The chemical problem at this site is how to cover a patch of hydrophobic side chains, including methionines, a proline and a tyrosine, that sits right beside glutamates and exposed backbone. A binder has to bury the greasy part without stranding polar groups that would otherwise be hydrogen bonded to water. The target is the biotin carboxyl carrier protein of acetyl-CoA carboxylase from Breznakiellaceae, and the binder is a 94-residue helical minibinder. All structures and binding changes here are computed predictions, not experimental observations.

Target sequence: MNEKQILTLVDKFSSSSIAELDLNDGTSHLILRKEIAFTSGVANPQAAPLVPGTAEGPVHLAIPVGKVETLSEGEKITSPIVATFYASASPDSPAFVSPGTKVKAGATLCILEAMKMMNHLEAEFDCEIIKTHASSGDLVEYGQALFTVKRL

Starting binder: GNHSSDSLRADLRRAFQLFFRFMYRVENNYNSREAQEFLREMQRIFRRRGLSSRDYREFKELFYEFLRAKRSGDEKKARKAAAKIQRFFERLAQ

Backbone model:
């Protein structure tokens, strides 16, 4: 990629709504990234026309904040894959967690079986389990809520 | 797997576990460096066992489709993209 092509790409990138561009042509690796600091104070003056059907209706810029499912007093832990949910290591073992259980980051919450593999779903932060939404043997989908938790 | 393709299945399992960890660990708060490291390790796995460059390219395209959907907040598209990635792994494992 020559200098003119790079400058043209940078210009088009700057004019677009794309926040990050990652190009790898085998010998060069070009990464362009916009600073997103403007999300807090200023609507992008030229980005609004790029969303014509919804730019003047509901404010789409507020939706990125609202994409978090904050229905109640807790955070949802969701399945990252399609899997069979197991609440315990075996039918004879107690569940890894139940409502009221407090866990540290790294603790196993459940097993998600897929591709003939037992994947341990671990807590990413210290939390208390408020509610369990799945039972052993349930098929769960990507994004399906498995637990409601409260950060500790 | 009990087949002579056990090394391929082992690599596909490793790739899927890496995908699982990435999807879970950084689902809400990943950065571009973490995504690049993930893709670099995936590419290494695909190349080491002779999986085609077409297979890795397909995975990468599906993964970026997923990332774009997550970034835009379109959970319906994100769910569809995640399912496509999982079917991709299942197809390769057959």
């Amino acid at each position: 990629m020559n200098e003119k092509q790079i400058l043209t790409l940078v210009d088009k990138f700057s004019s677009s709504s794309i926040a990050e561009l990652d190009l790898n042509d085998g010998t060069s690796h070009l990464i362009l990234r916009k600073e997103i600091a403007f999300t807090s104070g200023v609507a992008n003056p030229q980005a609004a026309p790029l969303v014509p059907g919804t730019a003047e209706g509901p404010v789409h810029l507020a939706i990125p904040v609202g994409k978090v499912e904050t229905l109640s007093e807790g955070e949802k832990i969701t399945s990252p894959i399609v899997a069979t949910f197991y609440a315990s290591a075996s039918p004879d073992s107690p569940a890894f967690v139940s409502p009221g259980t407090k866990v540290k980051a790294g603790a196993t919450l459940c097993i998600l079986e897929a591709m003939k593999m037992m994947n341990h779903l671990e807590a990413e932060f210290d939390c208390e389990i408020i509610k369990t939404h799945a039972s052993s043997g349930d098929l769960v989908e990507y994004g399906q809520a498995l637990f409601t938790v409260k950060r500790l | 797997g009990n087949h002579s393709s056990d090394s391929l299945r082992a690599d596909l399992r490793r790739a899927f576990q890496l995908f699982f960890r990435f999807m879970y660990r950084v689902e809400n708060n990943y950065n571009s460096r973490e995504a690049q490291e993930f893709l670099r390790e995936m590419q290494r796995i695909f190349r080491r066992r002779g999986l085609s460059s077409r297979d890795y390219r397909e995975f990468k395209e599906l993964f970026y489709e997923f990332l774009r959907a997550k970034r835009s907040g379109d959970e319906k598209k994100a769910r569809k993209a995640a399912a496509k990635i999982q079917r991709f792994f299942e197809r390769l494992a057959q």

In the starting model, the binder's first helix makes most of the contacts. Its Phe16 lies against target Ile81, Ala114, Met115 and Met117, with Phe20, Met23 and Tyr24 continuing along the surface around target Pro80. The third and fourth helices meet the target's Tyr142, and the fourth also reaches its Val82 and Met115. Each mutant is compared with the template, meaning the best design so far, and mutations are always in the binder.

For Phe19→Ala + Phe20→Tyr + Arg25→Ala, all in the first helix, the model expects binding to fall sharply. In the template, Phe19 grazes target Ile81, Arg25 rests against target Glu124, and Phe20 nestles among target Pro80, Ile81, Leu112, Asn119, His120 and Leu121. The mutant cannot be placed on the target with confidence, so there are no new contacts to inspect. Burying a hydroxyl at position 20 could be costly, as could removing the ring at 19, but the blame cannot be assigned to any one mutation.

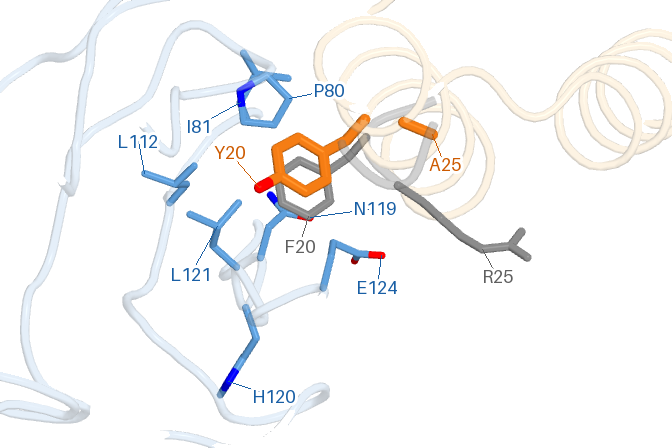
Phe20→Tyr and Arg25→Ala overlaid on the earlier pose near target Pro80, Ile81, Leu121 and Glu124, with old side chains gray, new ones orange and target residues blue. Dashes in these pictures mark polar contacts in a single prediction; only those that persist from model to model count as bonds in the text.

Glu75→Arg makes predicted binding no different. This fourth-helix glutamate has no lasting contact with the target, and the arginine only brushes target Gly143 as the pose shifts. The reversed charge finds no partner, and the starting design remains the template.

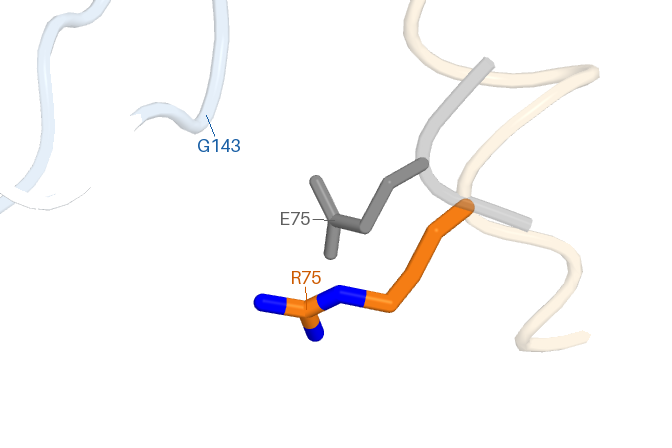
Glu75→Arg, shown with target Gly143.

For the Tyr30→Phe variant, the computed affinity holds steady. Position 30 is in the loop after the first helix, and although the pose moves, neither ring settles on the target. The hydroxyl seems dispensable for binding.

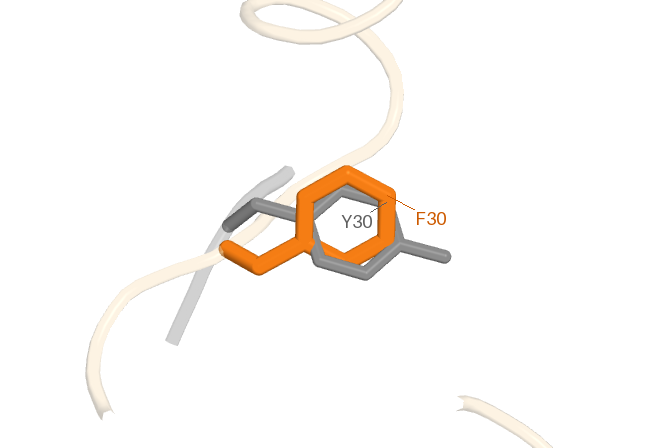
Tyr30→Phe, with the old binder overlaid on the new pose and no target residue close enough to draw.

With Gln36→Met, the modelled affinity for the target stays where it was. The glutamine, in the second helix, just reaches target Asp22, and the methionine loses that touch in a shifted pose. So faint a contact was probably worth little.

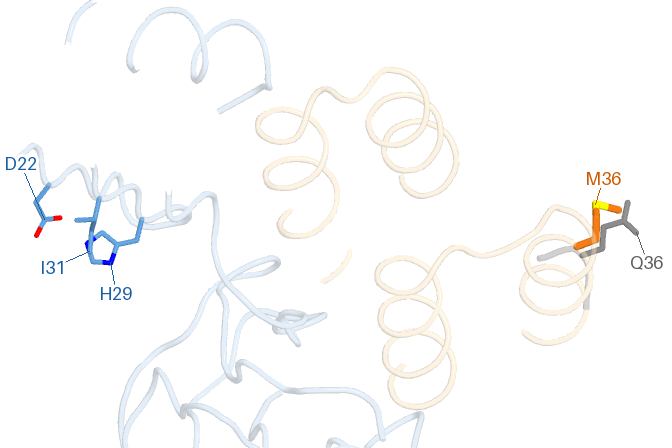
Gln36→Met, shown with target Asp22, His29 and Ile31.

For Tyr24→Gln, the model expects binding to rise. The tyrosine in the first helix lies against target Ile77, Pro80, Leu121, Glu122 and Glu124, and hydrogen bonds to the backbone of Glu122. In the adjusted pose, glutamine keeps that bond and the packing on Pro80 and Leu121, gives up Ile77, and adds a hydrogen bond to Glu124. This is where the hydrophobic patch meets an acidic rim, and glutamine plausibly suits both: its methylenes cover the nonpolar side while its amide donates to the polar side. This mutant becomes the template.

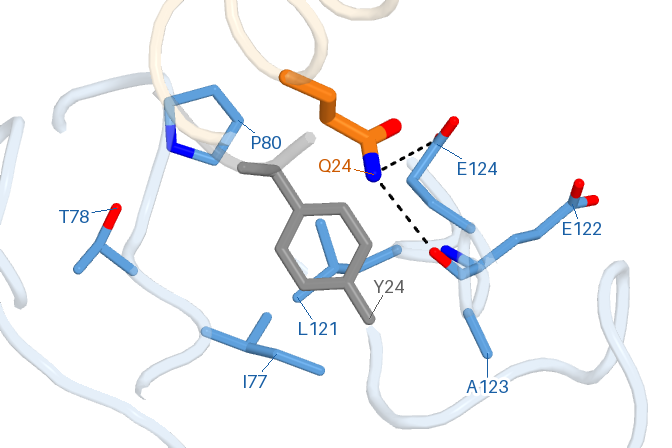
Tyr24→Gln, shown with target Ile77, Pro80, Leu121, Glu122 and Glu124.

Asn29→Gly makes predicted binding stronger. Neither residue at this loop position holds a contact with the target, so the interface offers no direct explanation. Glycine tolerates backbone angles that other residues find awkward and may let the end of the first helix settle differently. The pose does shift, but that mechanism is a guess. Gly29 joins Gln24 in the template.

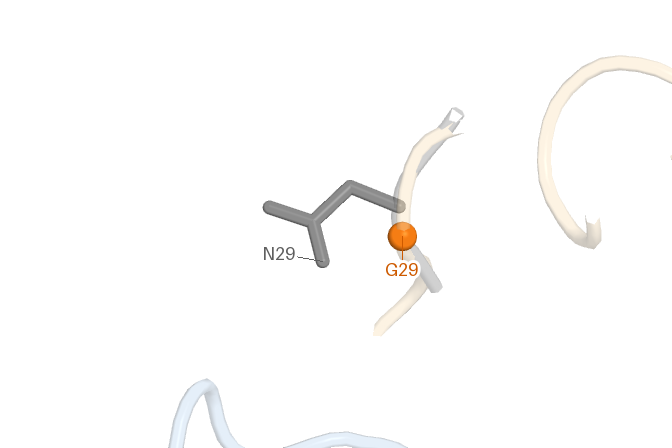
Asn29→Gly, with the old binder overlaid on the new pose and no target residue close enough to draw.

For the Ala78→Leu variant, the computed affinity declines. Alanine in the fourth helix only skims target Tyr142, whereas leucine packs against it. However, the pose shifts and the binder's Lys70 loses its hydrogen bond to that same tyrosine. The branched side chain may fit poorly among the residues already gathered around the ring, so the template keeps alanine.

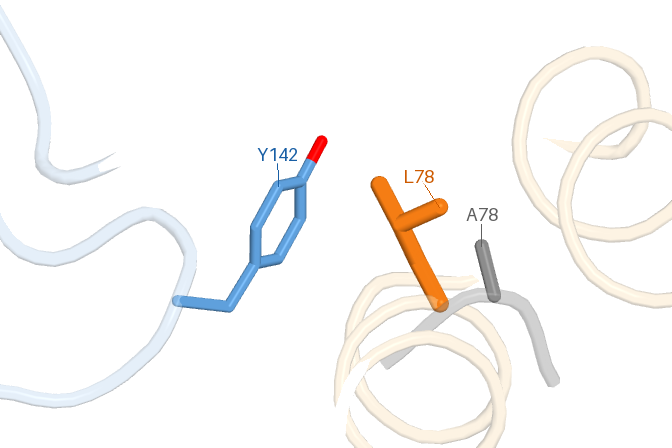
Ala78→Leu, shown with target Tyr142.

With Gln86→Arg, the modelled affinity falls steeply. The glutamine, in the fourth helix, both packs against target Val82 and hydrogen bonds to its backbone. Arginine keeps the packing but loses the bond, and new packing of binder Lys70 on target Tyr142 in the shifted pose does not make up for it. A backbone partner has little freedom to move, so the length and geometry of the glutamine probably matter. Arginine is longer and also brings a charge into largely nonpolar surroundings. Gln86 stays.

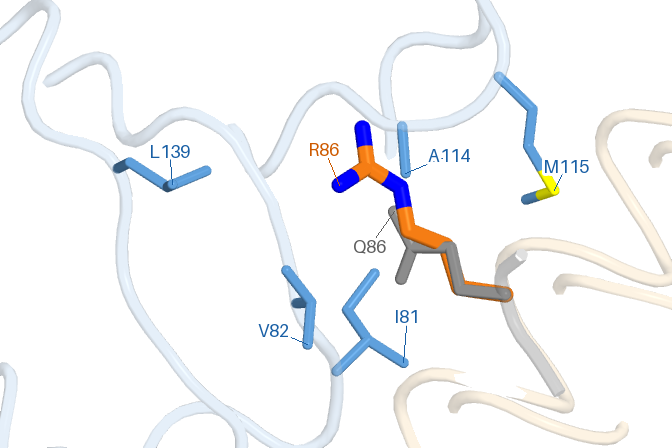
Gln86→Arg, shown with target Ile81, Val82, Ala114, Met115 and Leu139.

For Tyr56→Phe, the model expects binding to hold. This third-helix position stays off the target with or without its hydroxyl. The pose moves and binder Arg79 comes to rest against target Glu141, but with no net benefit, and the template is unchanged.

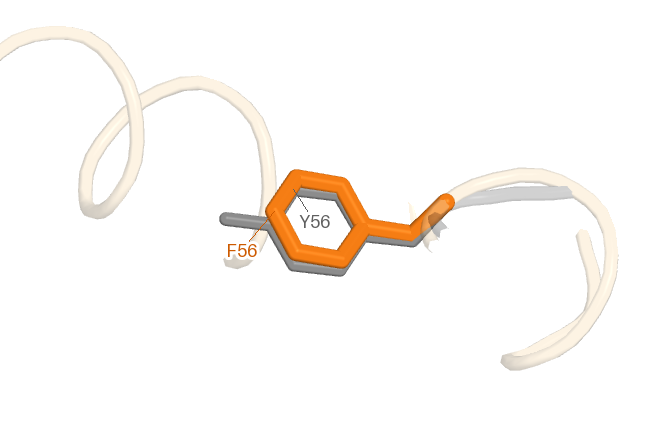
Tyr56→Phe, with the old binder overlaid on the new pose and no target residue close enough to draw.

Ala82→Val makes predicted binding stronger. The binder's Ala82, a turn along the fourth helix from position 78, already packs on target Tyr142, and valine keeps that contact with more nonpolar surface. The pose also shifts, and binder Arg25 gains a salt bridge to target Glu124. A snugger fit against the ring is a reasonable explanation, though the distant salt bridge may contribute. The valine goes into the template.

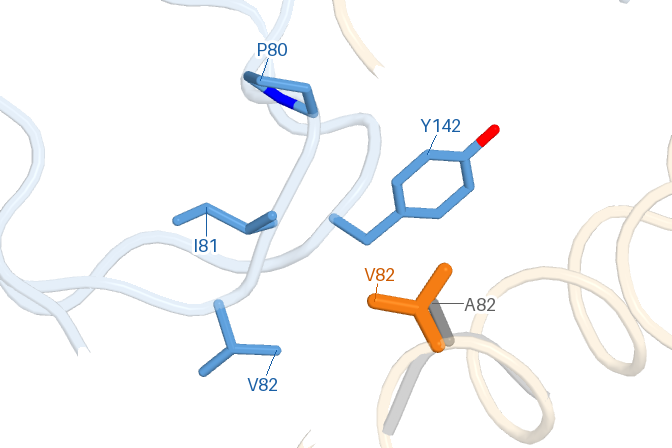
Binder Ala82→Val, with the old binder overlaid on the new pose, shown with target Pro80, Ile81, Val82 and Tyr142.

For the Ser72→Ala variant, the computed affinity holds steady. The pose shifts, but neither side chain at this third-helix position engages the target. Alanine generally favors helices more than serine does, yet that brings no evident advantage here.

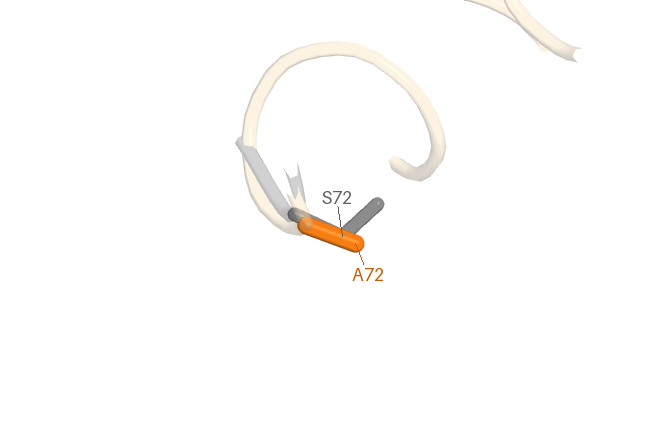
Ser72→Ala, with no target residue close enough to draw.

With Arg13→Lys, the modelled affinity stays where it was. Both residues pack against target Met117 from the first helix, despite a change in pose. The contact probably relies on the aliphatic stretch they share more than on the particular charged tip. The template keeps arginine.

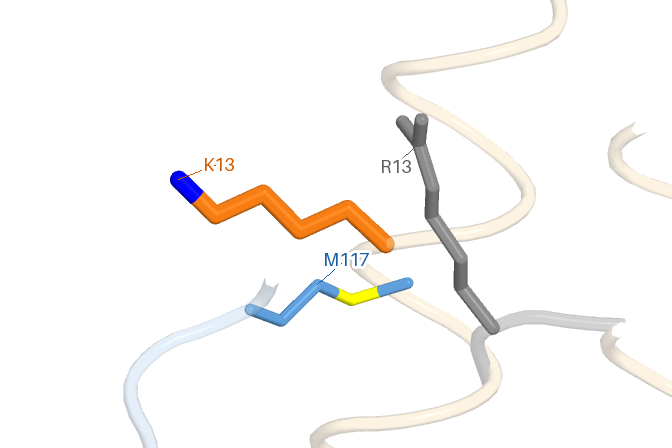
Arg13→Lys, shown with target Met117.

For Arg25→Lys + Ser32→Glu + Ala83→Arg, the model expects binding to rise. Lys25 gives up the arginine's salt bridge to target Glu124. In the second helix, Glu32 gives up the serine's packing on target Glu20 and its hydrogen bond to that residue's backbone. In the fourth helix, where Ala83 had no steady contact, Arg83 forms a salt bridge to target Glu141, and the pose shifts.

The new ion pair is the tempting explanation, since it lies next to the well-covered target Tyr142, but none of these mutations is tested alone. What does follow is that the old contacts at 25 and 32 can be spared in this combination. All three mutations enter the template.

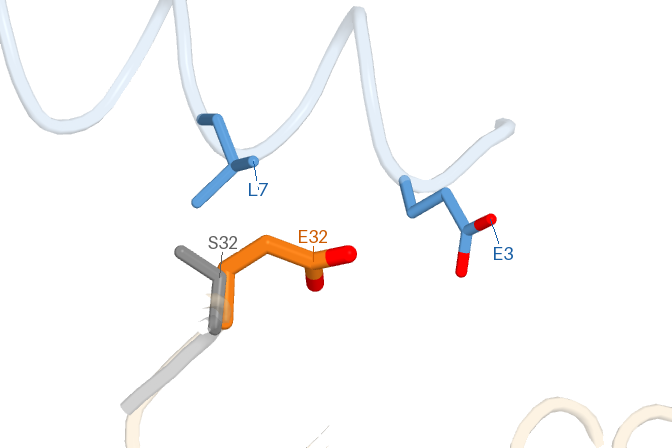
Ser32→Glu, with the old binder overlaid on the new pose, shown with target Glu3 and Leu7.

Tyr64→Lys makes predicted binding no different. Swapping an aromatic ring for a flexible cation is a big chemical change, but neither forms a persistent contact with the target from this spot in the third helix.

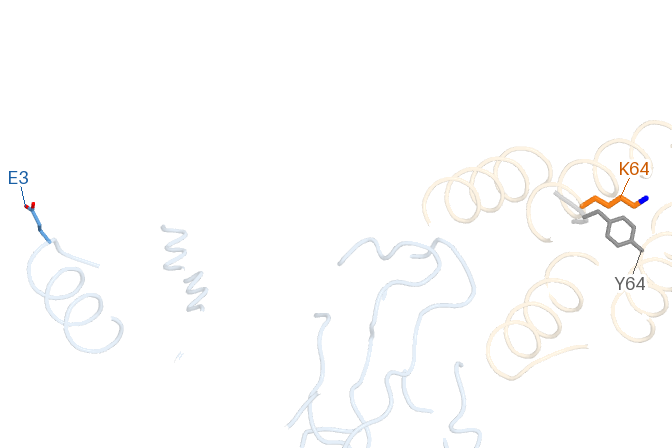
Tyr64→Lys, shown with target Glu3.

For the Glu75→Arg variant, now made on the updated template, the computed affinity again holds steady. This time the glutamate grazes target Tyr142 and the arginine has no stable contact. In both backgrounds the sign of the charge here seems unimportant, so being near an acidic target is evidently not enough to make an arginine useful.

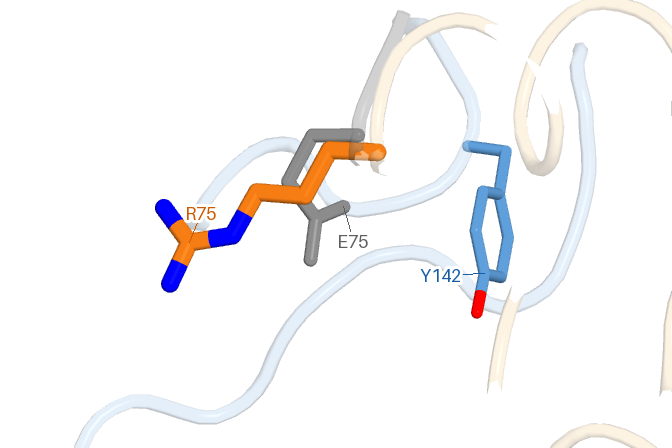
Glu75→Arg, shown with target Tyr142.

With Asp6→Ala, the modelled affinity stays where it was. This position, early in the first helix, is out of contact before and after, and removing its negative charge earns no place in the template.

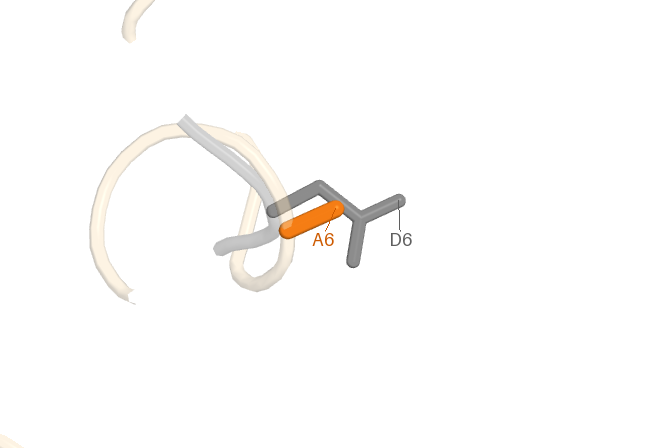
Asp6→Ala, with the old binder overlaid on the new pose and no target residue close enough to draw.

For Ala78→Met, the model expects binding to hold. Like leucine, methionine turns a glancing touch on target Tyr142 into real packing, and binder Lys70 again loses its hydrogen bond to the tyrosine. Here, though, binder Glu27 gains packing on the ring. Losing the Lys70 bond therefore does not always lower predicted affinity. The flexible, unbranched methionine may be easier to accommodate, but the templates also differ, so the comparison is imperfect. Neither larger residue beats alanine, which stays.

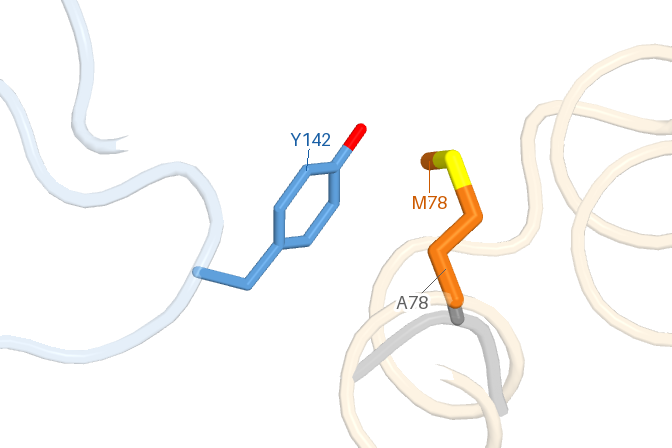
Ala78→Met, shown with target Tyr142.

The best design overall carries Tyr24→Gln + Arg25→Lys + Asn29→Gly + Ser32→Glu + Ala82→Val + Ala83→Arg. It is predicted to bind far better than the starting binder, and its interface is modelled with confidence.

Final binder: GNHSSDSLRADLRRAFQLFFRFMQKVENGYNEREAQEFLREMQRIFRRRGLSSRDYREFKELFYEFLRAKRSGDEKKARKAVRKIQRFFERLAQ

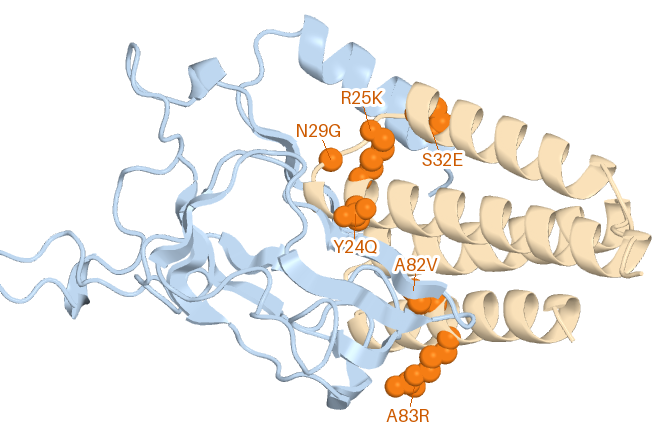
The whole final complex, with the target pale blue, the binder pale orange and side chains that differ from the start as orange spheres.

What the predictions favor against this target is a hydrophobic center with well-fitted polar residues around it. The center comes from binder Phe16, Phe19, Phe20 and Met23, which together cover target Pro80, Ile81, Leu112, Leu121 and the nearby methionines. Binder Arg13 and Gln17 rest on target Met117, with lysine serving equally well at 13, while Phe89 and Glu90 rest on target Met115. Most of these positions are never varied alone, so their importance is inferred from their contacts.

At the margins, the model prefers glutamine at binder position 86, where it bonds to the backbone of target Val82. It also prefers glutamine to tyrosine at 24, although in the final model that residue's steady contacts are its packing on target Pro80 and Leu121, with binder Asn28 now against target Glu124. Around target Tyr142, the favored arrangement has binder Met23, Phe66 and a compact valine at 82 for packing, Glu27 and Lys70 for hydrogen bonds, and Arg83 paired with neighboring target Glu141. Glycine is favored at loop position 29, for reasons the contacts do not reveal.

The predictions argue against arginine at 86, leucine at 78, and changing Phe19, Phe20 and Arg25 together as tried here. They also suggest that added bulk or charge is worth little in itself, and that most substitutions away from the contact surface leave binding where it was.